Scientist: The starting design is a 74-residue minibinder against a DUF4440 domain-containing protein from Micromonosporaceae.

Target: MNVDVYELHRAFVQAELRADAGALRKLLAEDFRSIGDQGYVLDKAQWIAKFADFAYTALDSSDVEVSAYDRAAVVRYVQRSRSVWQGQAMALTSRASQIWVAQPGGWRLAGLQFSSLPDQPA

Starting design: QSPYSLEDLSPEDRREFRRLIREAVEAIRNGDDEKLEELLEEASGNEPIYELLEGFIVFVRSFMSPGNVELLDD

This is the structural model for those sequences.
Amino acid sequence: MNVDVYELHRAFVQAELRADAGALRKLLAEDFRSIGDQGYVLDKAQWIAKFADFAYTALDSSDVEVSAYDRAAVVRYVQRSRSVWQGQAMALTSRASQIWVAQPGGWRLAGLQFSSLPDQPA
Amino acid sequence: QSPYSLEDLSPEDRREFRRLIREAVEAIRNGDDEKLEELLEEASGNEPIYELLEGFIVFVRSFMSPGNVELLDD
């Protein structure tokens, strides 16, 4: 109720879009893990470090659904991005979920999981 | 992690790199590790291409949904 989980989600998206390591450090839990659609796991430091060679140029969420609990929230959404890695531009659409937890210093993102969408018409 | 960018490649080498990453995305999508090794071996004679291809494969596998990745031209 008092926390606006949509604003947490948007703050995380903006921190990524700006490659703002300081903001990411504050938003990510110390035991944060991401899981990619190939099963690779990244911790907090690795997630932040990816922005040394990579930048989003657009990052959009759609179909955003929030499930809120007393000390946790789950955000489920579709992520569409445009990005550049070492000069190579890419576009990507993924299904995603975030797990936010309440901690003494504020809400932190503890988990981020991606899955492929089913194939779409060419 | 790659010490190079596309700007370091000649126009001919950029075309070759883009061919290789297109094939690499397909191989990653199919779980075809043998094909990925073949692509890296094919690139092994050109250090900038090899380093970029290796870094690309690592990055895409770690962060992307290969079935939905679209490589964009400049």

How does it sit?

Colleague: Its third helix lies against target Tyr40, Leu42, Phe54 and Trp85. Its N-terminal loop meets target Gln86, and its C-terminal tail pairs with the target strand from Gln88 to Ala91. All structures and outcomes here are computed, with no experimental check.

Scientist: Binder Leu71 packs against target Met90. What does L71E do?

Colleague: The result is a far poorer predicted binder than the baseline, our best design so far. Glu71 only grazes the strand, and binder Leu72 loses its backbone hydrogen bonds to target Gln88 and Ala89. A charge here probably unsettles the pairing.

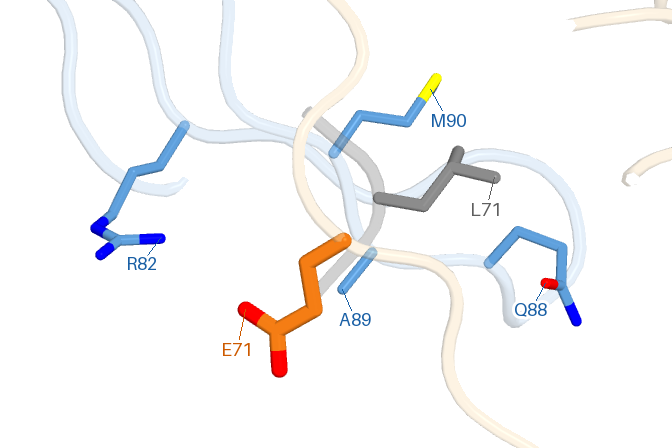
L71E near target Gln88, Ala89 and Met90, with the old side chain gray, the new one orange and target residues blue. Dashes in these pictures mark polar contacts in a single prediction; only those that persist from model to model count as bonds in the text.

Scientist: Next come R61W and V69Y. Binder Arg61 hydrogen-bonds to and rests on target Tyr40, while Val69 brushes target Ala91 and Leu92.

Colleague: This is a much poorer predicted binder, with no reliable placement on the target. Either aromatic ring might be too bulky, but the trial cannot separate them.

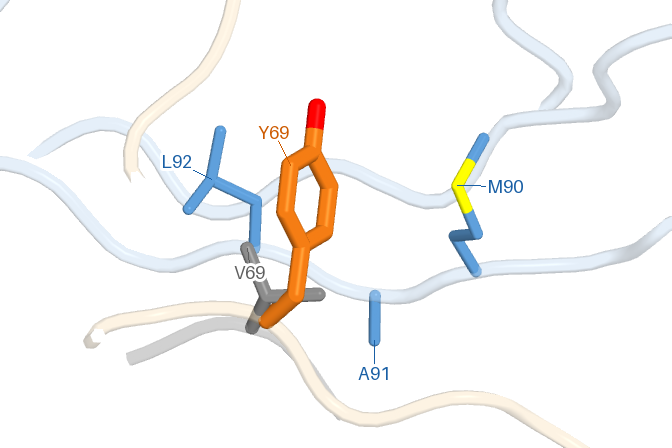
V69Y beside target Met90, Ala91 and Leu92.

Scientist: What about L72E with D74N? Binder Leu72 lies over target Ala89, Met90 and Ala91, and Asp74 has no lasting contact.

Colleague: They give a poorer predicted binder. Glu72 keeps the backbone bonds and forms a salt bridge with target Arg82, but stops packing on Ala91. Asn74 hardly reaches the target. The salt bridge may not repay the lost nonpolar cover.

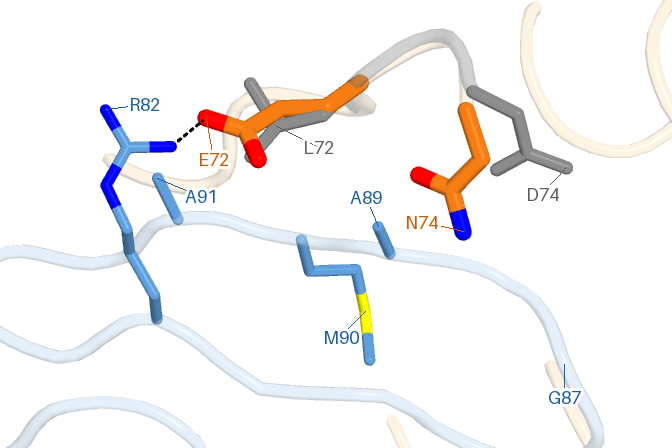
L72E and D74N with target Arg82, Gly87 and Ala89 to Ala91.

Scientist: Binder Ile21 rests on target Gln88, and Ser65 hydrogen-bonds to target Asp37 and Ser94. How do I21M and S65P fare?

Colleague: That design is a poorer predicted binder. Met21 still meets Gln88. Pro65 packs more widely but has no hydroxyl or backbone NH to donate, so the missing hydrogen bonds are a plausible cause.

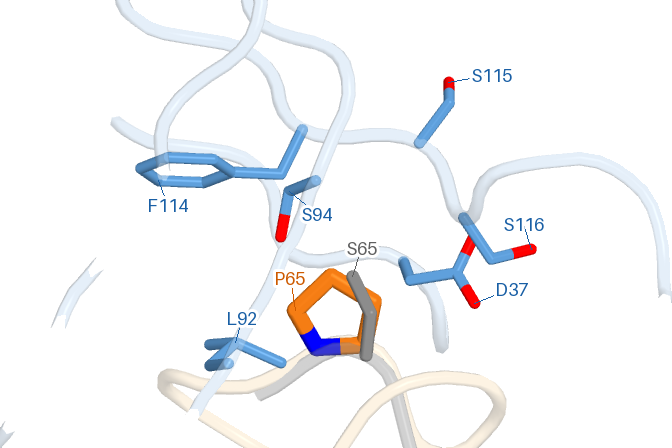
S65P among target Asp37, Leu92, Ser94 and Ser116.

Scientist: And S2L, where binder Ser2 has a backbone hydrogen bond to target Gln86?

Colleague: It is about as good a predicted binder as the baseline. Leu2 trades that bond for packing on target Trp85 and Gln86, apparently an even exchange.

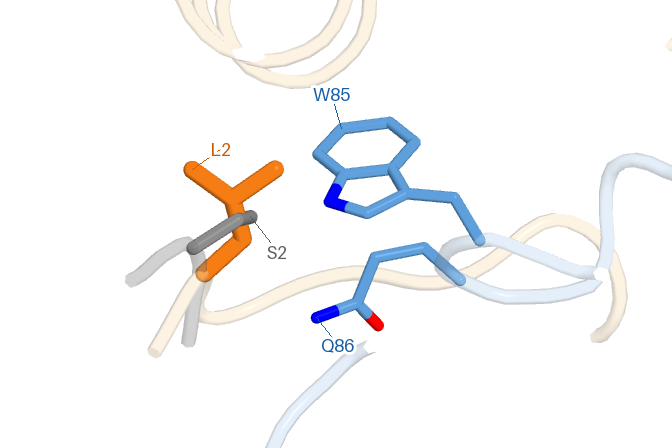
S2L next to target Trp85 and Gln86.

Scientist: S2K and L71N revisit those binder contacts with target Gln86 and Met90.

Colleague: Together they make a far poorer predicted binder, whose position is uncertain. Asn71 is suspect, since polar glutamate also did badly there, though Lys2 may contribute.

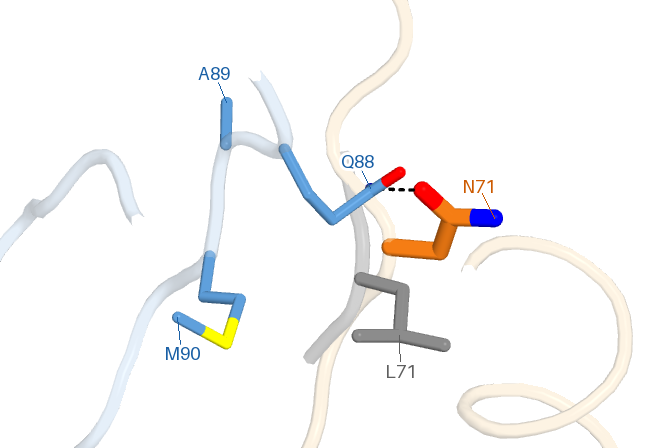
L71N near target Gln88, Ala89 and Met90.

Scientist: Now I21L and N68S. Binder Ile21 touches target Gln88, and Asn68 skims the area around target Thr93 and Leu117.

Colleague: The design is neither a better nor a poorer predicted binder. Leu21 keeps its contact, Ser68 hydrogen-bonds to the Thr93 backbone, and binder Met64 reaches target Phe54. The added contacts bring no evident benefit.

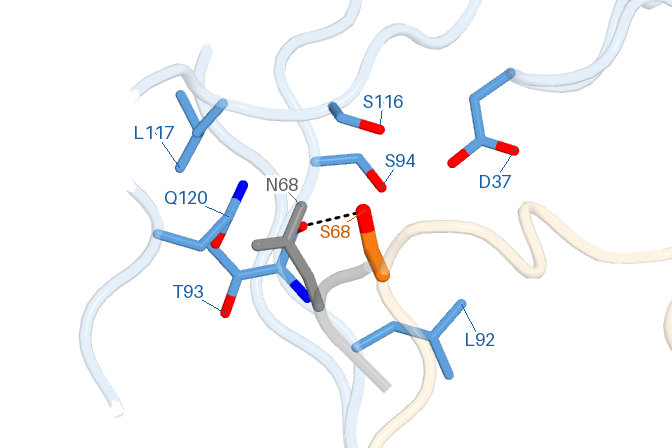
N68S with target Leu92, Thr93, Ser116 and Leu117.

Scientist: Suppose N68S, at that lightly touching asparagine, comes with L72E, at the binder leucine covering target Ala89 to Ala91.

Colleague: Then it is a poorer predicted binder. The Thr93 bond and Arg82 salt bridge return, but packing on Ala91 goes, and binder Leu52 leaves target Trp85. Both designs with Glu72 fall behind, which implicates it without isolating it.

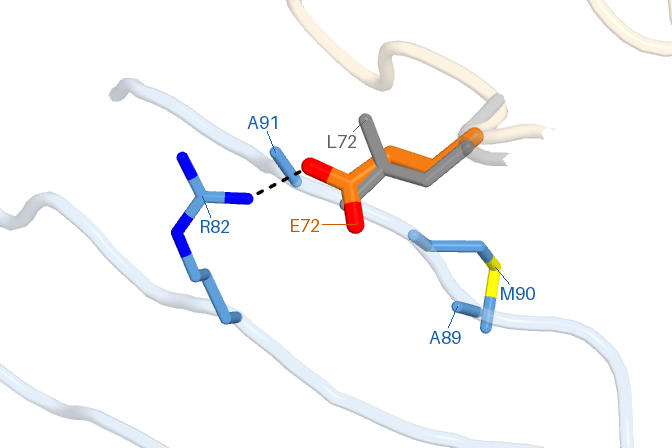
L72E beside target Arg82, Ala89, Met90 and Ala91.

Scientist: Binder Glu70 pairs backbone to backbone with target Ala91. What happens with E70P?

Colleague: A far poorer predicted binder results. The pairing disappears, as does the bond from binder Ser65 to target Ser94. Proline lacks an amide hydrogen and restricts the backbone, which likely spoils this strand edge.

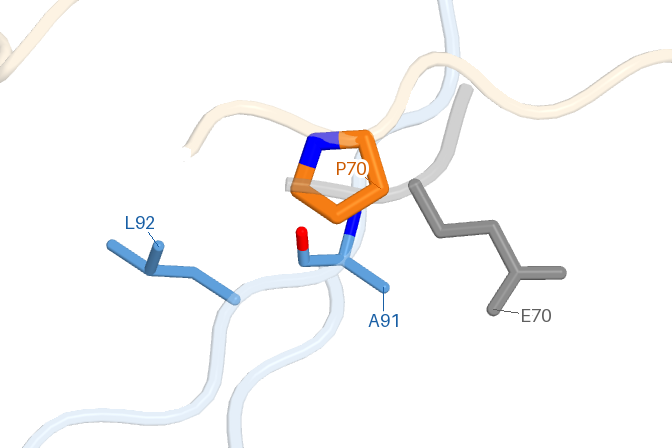
E70P by target Ala91 and Leu92.

Scientist: E70D edits the same Ala91 partner, alongside L6Q. Binder Leu6 has a backbone bond with target Gln86 and packs on Gly87 and Gln88.

Colleague: This pair yields a poorer predicted binder. Asp70 preserves the pairing, while Gln6 replaces leucine's contacts with a hydrogen bond to Gln88. That points toward position 6, although aspartate also suits strands less well.

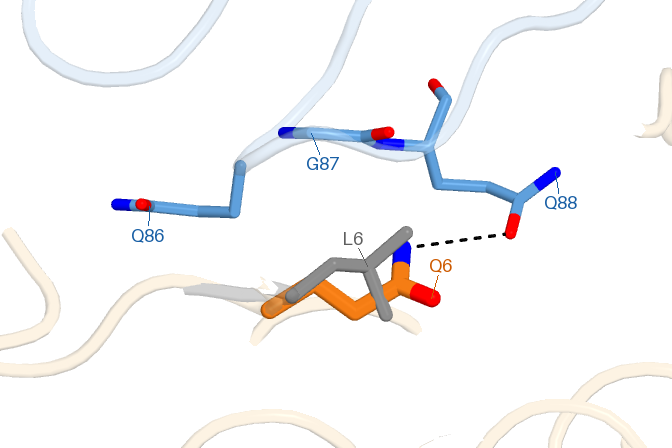
L6Q against target Gln86, Gly87 and Gln88.

Scientist: What of R61K and V69L? Binder Arg61 bonds to target Tyr40, and Val69 just brushes target Ala91 and Leu92.

Colleague: This is a better predicted binder and becomes the baseline. Lys61 rests on Tyr40 without the hydrogen bond, and Leu69 packs on target Met90 and Leu92. Binder Met64 gains target Phe54, while Ser65 gives up target Ser94 and bonds to the Asp37 backbone. Leucine may fill a nonpolar gap, but neither edit is tested alone.

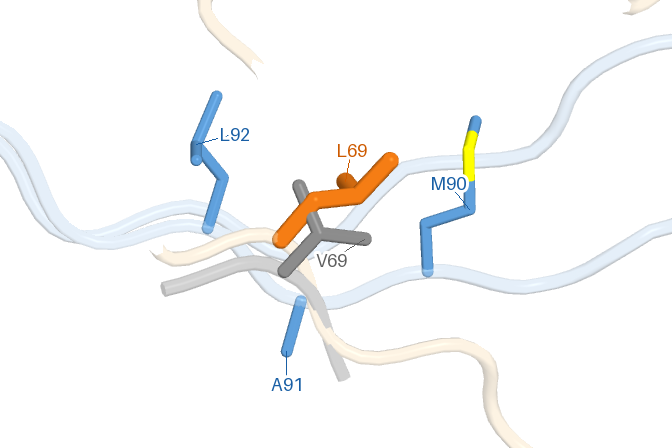
V69L beside target Met90, Ala91 and Leu92.

Scientist: Binder Leu6 now contacts target Gln86 and Gly87. How does L6R compare?

Colleague: It is a poorer predicted binder. Arg6 keeps both contacts and adds target Gln88, and binder Gln1 bonds to target Asp53. Binder Ser65 loses its bond to the Asp37 backbone, but the contacts offer no clear explanation.

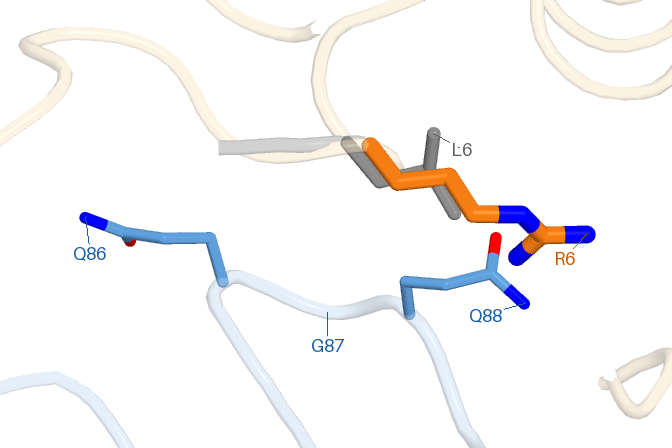
L6R with target Gln86, Gly87 and Gln88.

Scientist: And L71V, at the binder leucine packed on target Met90?

Colleague: That makes a better predicted binder, so it is carried forward. Val71 itself hardly touches the target, yet binder Phe56 now reaches Met90, Phe17 meets target Gln88, and Ser5 meets target Gln86. A smaller, strand-favoring, nonpolar residue may let the binder settle closer. The trouble with glutamate and asparagine was thus probably more about polarity than direct contact with Met90.

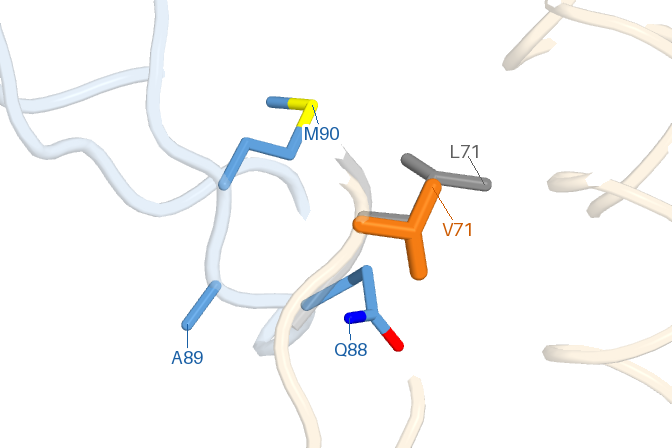
L71V near target Gln88, Ala89 and Met90.

Scientist: Q1S and D74N alter both ends. Binder Gln1 grazes target Asp53, and Asp74 has no stable partner.

Colleague: The new baseline contains both, as this is a better predicted binder. Ser1 stays peripheral, binder Ser2 gains target Trp85, and Asn74 hydrogen-bonds to the backbone of target Gly87 and Ala89. Its amide can donate bonds that aspartate cannot, possibly securing the tail. Still, Q1S may contribute, and Asn74 made no such bonds alongside Glu72.

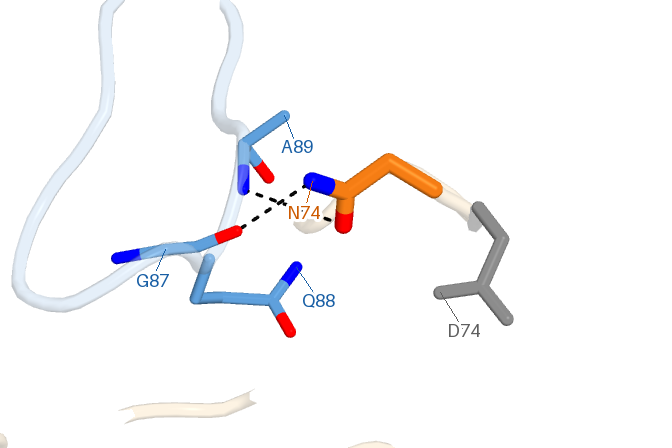
D74N beside target Gly87, Gln88 and Ala89.

Scientist: Consider L6H with F63S. Binder Leu6 meets target Gln86 and Gly87, and Phe63 packs on target Leu42 and Lys50.

Colleague: The outcome is a much poorer predicted binder. Neither new residue keeps a regular contact, the binder shifts, and other contacts with target Trp85, Gln86 and Gln88 vanish. Removing nonpolar anchors at separate sites probably dislodges it, though their shares are unknown.

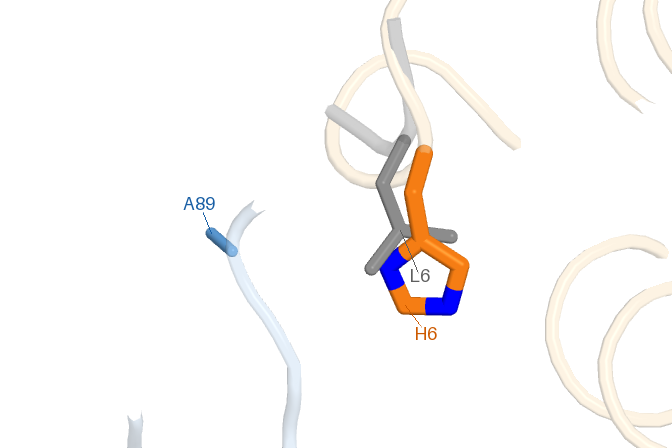
L6H near target Ala89, with the old binder overlaid on the new pose.

Scientist: What about N68S alone? In this baseline, binder Asn68 hydrogen-bonds to the backbone of target Leu117.

Colleague: Here it gives a poorer predicted binder. Ser68 bonds to and packs on target Thr93 instead. Asparagine now has a bond to lose, which may explain why the edit looked harmless beside I21L.

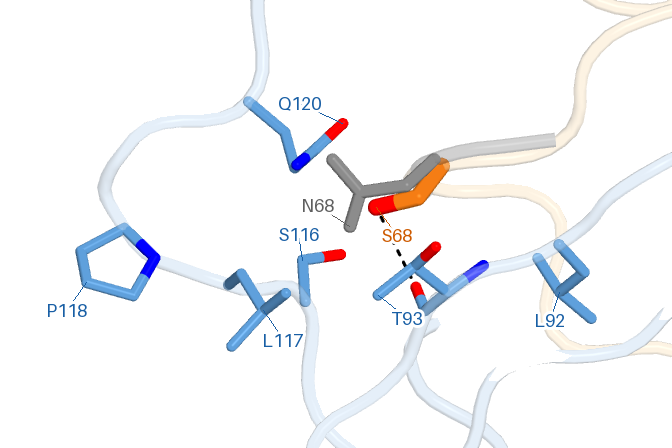
N68S among target Leu92, Thr93, Ser116 and Leu117.

Scientist: Which design comes out best?

Colleague: The one carrying Q1S, R61K, V69L, L71V and D74N. It is a far better predicted binder than the start, with a confidently modelled interface.

Final design: SSPYSLEDLSPEDRREFRRLIREAVEAIRNGDDEKLEELLEEASGNEPIYELLEGFIVFVKSFMSPGNLEVLDN

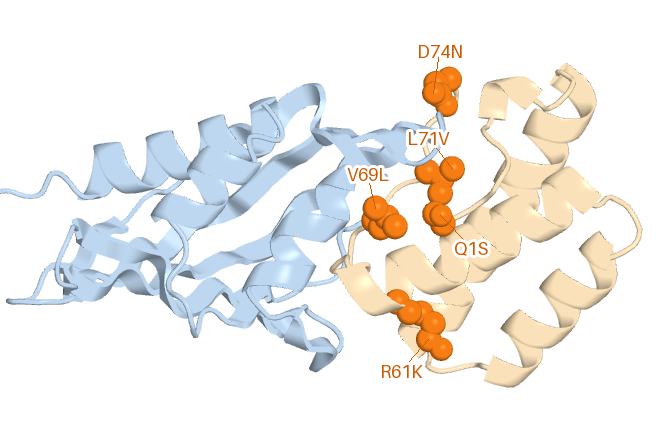
The final complex, with the target pale blue, the binder pale orange and side chains that differ from the start as orange spheres.

Scientist: So what does this target want from a binder?

Colleague: The predictions favor a tail paired with target Gln88 to Ala91 through the backbones of binder positions 70 and 72. Around that pairing they favor nonpolar side chains: valine at 71 and, less certainly, leucine at 69 and 72. Binder Phe56, Phe59, Phe63 and Met64 cover the patch of target Leu42, Phe54, Trp85 and Met90, though only Phe63 is ever edited. Leucine at 6 outdoes every design that replaces it. Hydrogen bonds to the target backbone from Ser65, Asn68 and Asn74 appear to secure the edges.

The predictions argue against proline at 70 and polar residues at 71. From paired edits, they also caution against Pro65, Glu72, Ser63 and large aromatics at 61 and 69 together. An added salt bridge or hydrogen bond seems a poor trade when it costs nonpolar packing or backbone pairing.